The surface this binder covers lies on an N-acetyltransferase domain-containing protein from Bacillaceae. It runs from a helix and an acidic loop, across a patch of isoleucines and phenylalanines, to strands rich in aromatic side chains. The binder is a nanobody that meets this surface with its CDR1 and CDR3 loops. Every structure and every shift in binding here comes from computation, with nothing measured.

Target sequence: MKINRTNDFELIAKLNKYVHDLHIKLYPEQFKEYNFEEMKAFFESITDIEEFVFLLLEENEQPLGYAWIELREYPDSPFKKAYKSVYVHQISISENQGKKGYGSRLMDEICNIARTNGINKIELDYWCDNEIAKRFYKKNGFVKYREFVYKDI

Starting nanobody: QVQLVESGGGVVQPGRSLRLSCAASGFKFRVSDMGWYRQAPGKQRELVASITGVGGKPNYADSVKGRFTISRDNSKNTMYLQMNSLKPEDTAVYYCAKIIIHEPHEKVYWGQGTQVTVSS

Predicted structure:
Amino acid sequence: MKINRTNDFELIAKLNKYVHDLHIKLYPEQFKEYNFEEMKAFFESITDIEEFVFLLLEENEQPLGYAWIELREYPDSPFKKAYKSVYVHQISISENQGKKGYGSRLMDEICNIARTNGINKIELDYWCDNEIAKRFYKKNGFVKYREFVYKDI
Amino acid sequence: QVQLVESGGGVVQPGRSLRLSCAASGFKFRVSDMGWYRQAPGKQRELVASITGVGGKPNYADSVKGRFTISRDNSKNTMYLQMNSLKPEDTAVYYCAKIIIHEPHEKVYWGQGTQVTVSS
């Protein structure tokens, strides 16, 4: 098993389908059907941005998943102290590869990148009906400290 | 490094025209969604016009529809805003932007801005 940085936006777009289709299933009113050419163009537009890091997980030369993360710095303000974090935009693993620890191995590499950059905090959000993500992040030591909520009127 | 440099701002009388340009570098312009924002004194920054990377499809705020035209030249990595029939309420700093929308997130990279002043 290998985890390497990548700029292969076409492969990322293909692997994105797994997490995108899950979101459509959970939130069909919010998410569009998957469109490969649009998704490929999106990732092409961002894979060479310096604060973004894309990690590819492979086993036996088979692409199994990816992570998209961002190194962030938050300045001091009247409300909050300055701090740095690694923000996880996506972690996507092929569904048939669950229980093999691949997601935790990606998380370990994200932690290594954070430490190498002098960052001791990793932040993310996830869609609340995504029970797989909820259990995965809890298992990996994430603690919830904010909620984002809405009200129809 | 995303770099966006605006030009073409100035002082003009009402009813006149200006053409803003944005030179882009440090990213793949052809596939990037781009936009023009403006910020008038004492107001929040607002989207004026946007244009998709794929398909080149424009979108406009209601306040500028029919007067402003956004365009792009992918061979020059340059975006334009043609502003016709300018009004005093169009006075603002205009910003070129690279727009990244990843549900539920939006990230915008800004240029330094160019001043447009419409006054008699």

Residues are numbered sequentially along each chain, not by an antibody scheme. Each variant is made from the best design so far, the parent, and compared with it.

We begin in CDR3, where the binder's Ile101 only grazes the target's Phe42. Would I101L be a step backward for this binder? No, the prediction is more like standing still. Leucine grazes Phe42 just as lightly, so moving a methyl branch probably matters little here. The starting design remains the parent.

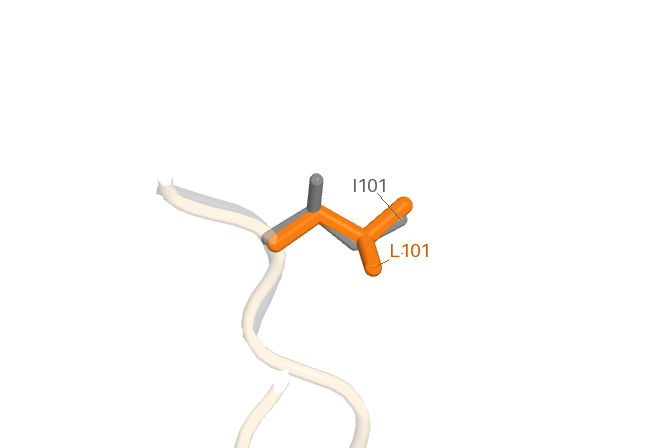
I101L, with the old side chain gray and the new one orange; target residues, blue in close-ups, are too distant to be drawn. Here and below, any dashes link polar atoms that lie close in one sampled model; only those that persist from model to model count as bonds in the text.

The binder's His105, in CDR3, rests against the target's Tyr87 and hydrogen-bonds to both Tyr87 and Asp125. What is your verdict on H105L: a help, a hindrance, or neither? Neither, by prediction, so histidine stays. Leucine settles against the target's Trp68 and His89, while the binder's His102 loses its packing with His89 and Gln90. The new nonpolar contacts may roughly repay what is lost.

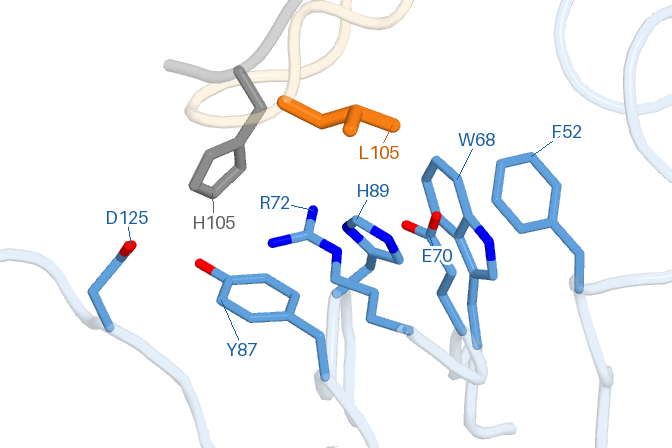
H105L among target residues including Trp68, Tyr87, His89 and Asp125.

Further along CDR3, Tyr109 lies against the target's Ile49 and Glu51, hydrogen-bonding to the latter. Can you tell me plainly whether Y109K helps or harms binding? Neither is predicted, and the parent stands. Lysine forms a salt bridge with Glu51. Elsewhere, binder Ile101 gains contact with target Trp68, but binder Ile100 and His102 lose some packing, which suggests an even trade.

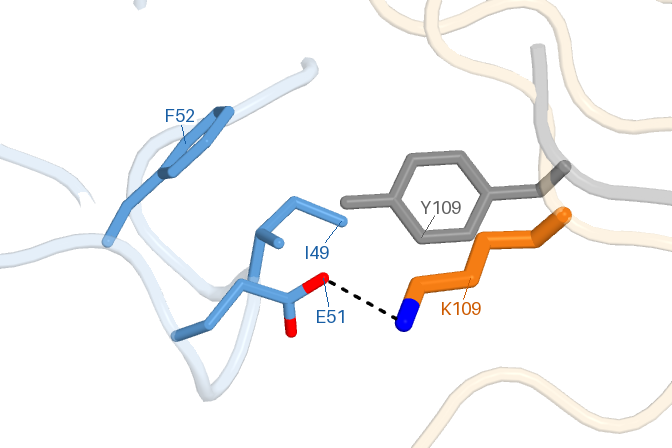
Y109K beside the target's Ile49, Glu51 and Phe52.

Glu103, in the binder's CDR3, leans on the target's Trp127. In the computational model, does E103V tighten or loosen the complex? Neither; it holds about as before, and the change is dropped. Valine also leans on Trp127, and binder Lys28 gains a salt bridge with target Asp48. Simply replacing the charge with a nonpolar group seems to offer little.

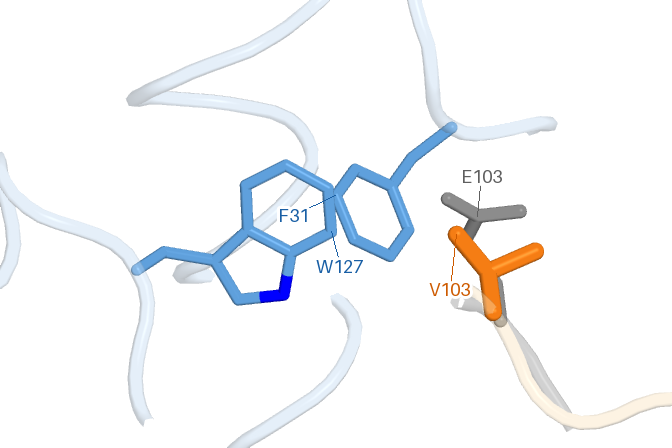
E103V with the target's Phe31 and Trp127.

The binder's Ile100, also in CDR3, nestles among the target's Phe42, Ile46 and Phe52. Would I100L be a step backward? Yes, predicted binding worsens, so isoleucine stays. Leucine touches the same residues and the Lys28 salt bridge appears again, but binder Lys107 loses its packing against target Phe52 and Glu70. This hydrophobic patch may be sensitive to shape, with different branching disturbing a neighbour.

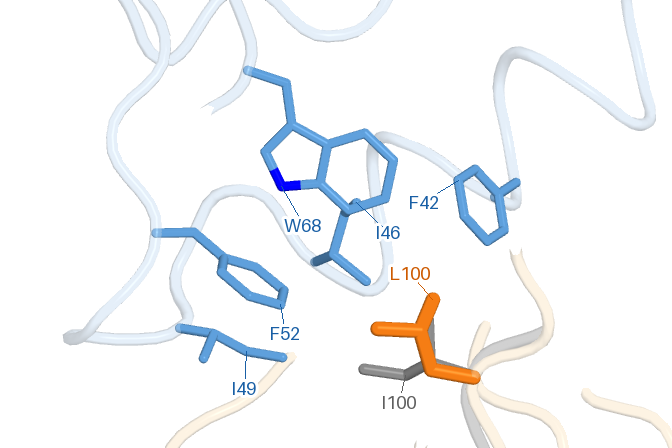
I100L amid the target's Phe42, Ile46, Ile49, Phe52 and Trp68.

Over in CDR1, Lys28 lies against Glu44 on the target's helix. Is K28N a help, a hindrance, or neither? A large hindrance to predicted binding, and it is rejected. The variant cannot be placed on the target with confidence, so there are no new contacts to read. Asparagine is shorter and neutral, and this acidic stretch may call for reach, positive charge or both.

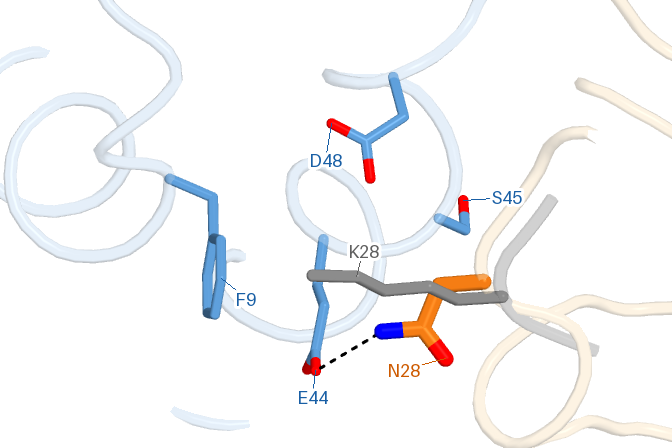
K28N near the target's Phe9, Glu44, Ser45 and Asp48.

Return to the binder's Ile101 and its faint contact with target Phe42. Plainly put, does I101E help or harm? Neither, really, in the model, and we keep the parent. Glutamate hardly reaches Phe42, while binder Lys28 pairs with target Asp48. A charge is probably tolerated because this side chain lies mostly outside the interface.

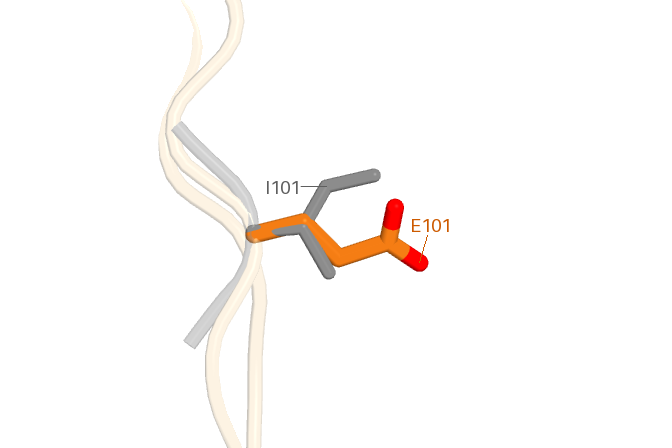
I101E, with no target residue near enough to be drawn.

Val31, in the binder's CDR1, sits against Ala41, Glu44 and Ser45 of the target's helix. Does V31R tighten or loosen the modelled complex? It loosens it, so valine stays. No reliable bound arrangement emerges. Although arginine might seem a good partner for Glu44, it is plausibly too bulky for a spot so close to the helix.

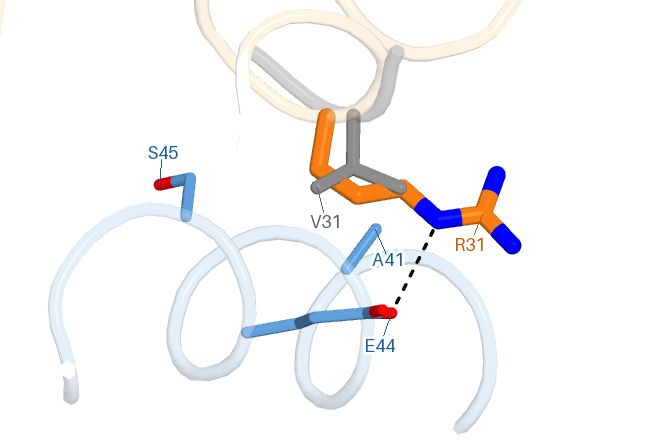
V31R with the target's Ala41, Glu44 and Ser45.

Consider again the binder's Lys28, resting on target Glu44. Would K28R set the binder back? No, predicted binding stays about level, and the parent is retained. Arginine touches the target's Phe9, Glu44 and Asp48, and hydrogen-bonds to Thr47 and the Glu44 backbone. These extra contacts bring no clear gain, but the contrast with asparagine suggests that a long, positive side chain is what counts.

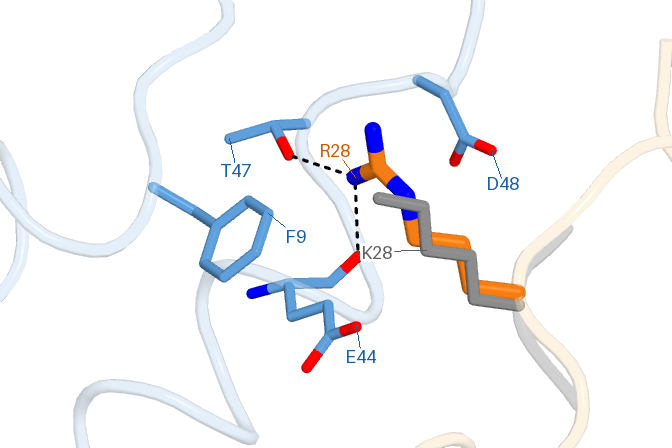
K28R beside the target's Phe9, Glu44, Thr47 and Asp48.

The parent still has His105, hydrogen-bonded to the target's Tyr87 and Asp125. How would you judge H105I: help, hindrance, or neither? Neither, as computed, so it is not carried forward. Isoleucine keeps the packing against Tyr87 but cannot make those hydrogen bonds. Taken with leucine, this suggests that nonpolar contact can stand in for them.

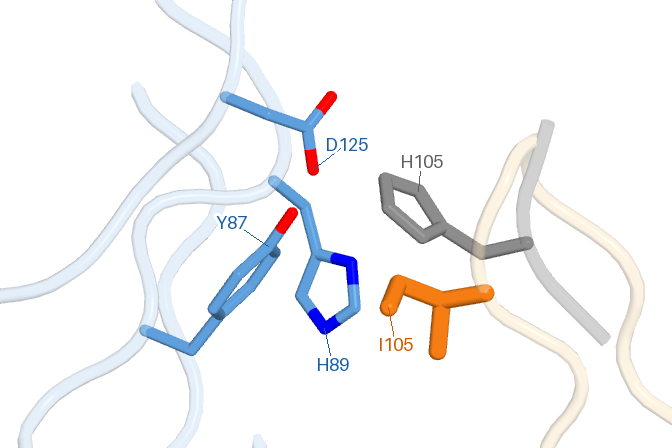
H105I with the target's Tyr87, His89 and Asp125.

Now I101Y puts an aromatic ring where the binder's isoleucine skims target Phe42. Tell me, does it help or harm binding? The prediction says neither, and isoleucine remains. Tyrosine also just skims Phe42, and the bridge from binder Lys28 to target Asp48 recurs. With leucine, glutamate and tyrosine all tolerated, this position appears to contribute little.

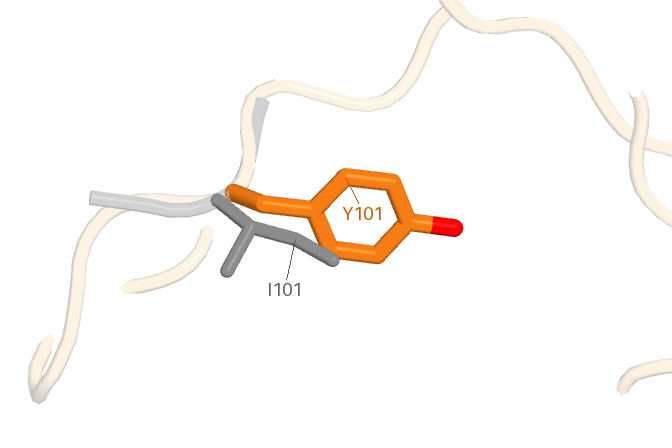
I101Y, with no target residue within drawing distance.

At the base of CDR3, Lys98 hydrogen-bonds to the backbone of target Ser45 and lies against Ile49. In the model, does K98I tighten or loosen the complex? It loosens it greatly, and lysine stays. The variant has no dependable placement on the target. Isoleucine is shorter and its side chain cannot donate a hydrogen bond, so the change probably removes an anchor to the helix.

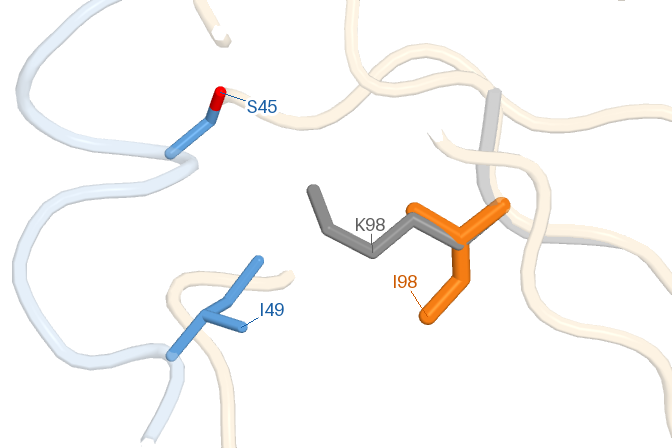
K98I laid onto the parent's pose, with the target's Ser45 and Ile49.

Back to the binder's Glu103, lying against target Trp127. Would E103A be a step backward? No, a predicted step forward, and this variant becomes the parent. Alanine makes no lasting contact with the target, so contacts alone do not explain the gain. Since valine also removes the charge without helping, the benefit may come from having a smaller side chain beside Trp127.

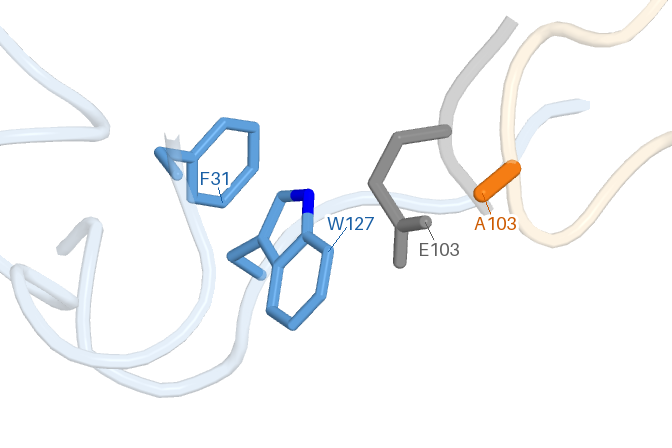
E103A near the target's Phe31 and Trp127.

In this new parent, Glu106 of CDR3 has no persistent contact with the target. Could you give me your verdict on E106Q: a help, a hindrance, or neither? Neither, by prediction, so glutamate stays. Glutamine finds no steady partner either, and the charge here seems to matter little.

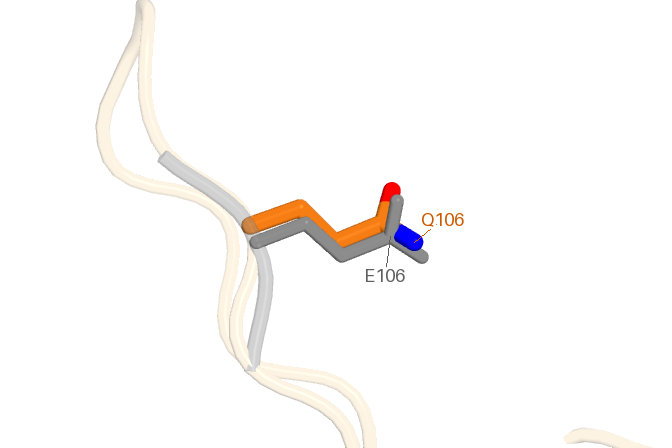
E106Q, with no target residue close enough to appear.

Recall that the binder's His105 hydrogen-bonds to target Tyr87 and Asp125. Can you say whether H105R helps or harms? It harms predicted binding and is set aside. Arginine makes a salt bridge with Asp125, but gives up Tyr87 and comes close to the target's Arg146. As leucine and isoleucine are tolerated, the likely trouble is repulsion between like charges, perhaps together with lost packing against aromatic rings.

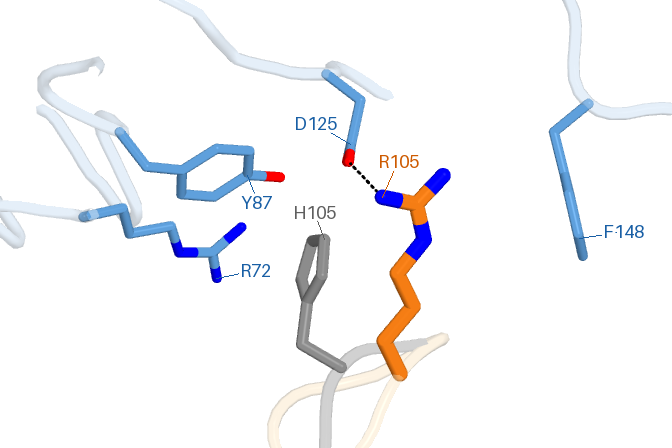
H105R among the target's Arg72, Tyr87, Asp125 and Phe148.

Next door in CDR3, Pro104 makes no steady contact with the target. Does P104N tighten or loosen the computed complex? It tightens it greatly, and the change is kept. Asparagine hydrogen-bonds to the target's Trp127 and the backbone of His89. Elsewhere, binder Phe27 meets target Ile49, binder Lys98 adds a hydrogen bond to target Ser45, and binder Ile100 reaches target Trp68, though binder His105 loses its bond to Asp125. The amide supplies polar groups that proline lacks, and removing the rigid ring may also let the loop settle more closely.

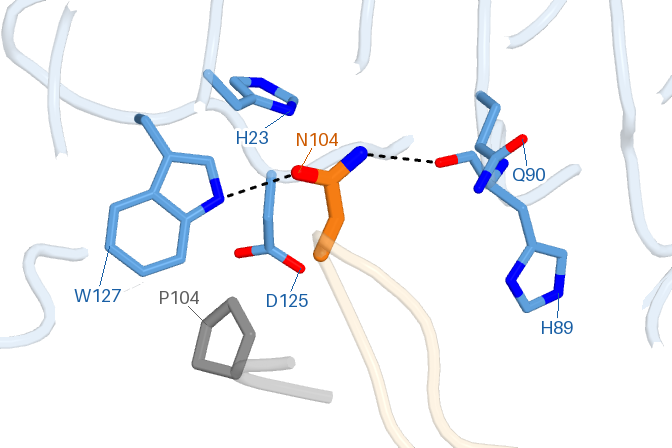
P104N, with the parent laid onto the variant's pose, among the target's His23, His89, Gln90, Asp125 and Trp127.

The best design overall carries E103A and P104N. It is predicted to bind far better than the starting nanobody, and its interface is modelled with confidence.

Final sequence: QVQLVESGGGVVQPGRSLRLSCAASGFKFRVSDMGWYRQAPGKQRELVASITGVGGKPNYADSVKGRFTISRDNSKNTMYLQMNSLKPEDTAVYYCAKIIIHANHEKVYWGQGTQVTVSS

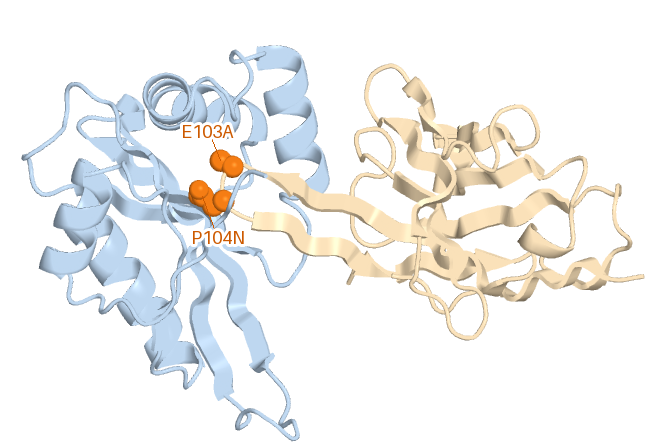
The whole final complex, target pale blue and binder pale orange, with the side chains changed by E103A and P104N as orange spheres.

So what does this target want from a binder? Along its helix and acidic loop, the predictions favor a long, positive side chain at binder position 28, a compact one such as valine at 31, and lysine at 98 to hydrogen-bond with target Ser45. In the hydrophobic patch they favor isoleucine at binder position 100. The modelled interface also includes salt bridges from binder Arg30 and Lys107 to target Glu44 and Glu70 respectively, and hydrogen bonds from binder His102 to target His89 and Gln90, though no variant changes those binder residues.

Near the target's Trp127, the predictions favor a small residue at binder position 103 followed by asparagine at 104. In the final model, Ala103 touches target Phe31 and hydrogen-bonds to Trp127 through its backbone, while Asn104 bonds to both Trp127 and the His89 backbone. Binder positions 101, 106 and 109 tolerate the changes tried, and 105 accepts histidine, leucine or isoleucine. The predictions argue against a short, neutral residue at 28, a bulky, charged one at 31, a nonpolar one at 98, leucine at 100, and arginine at 105, where the target has a positive charge of its own nearby.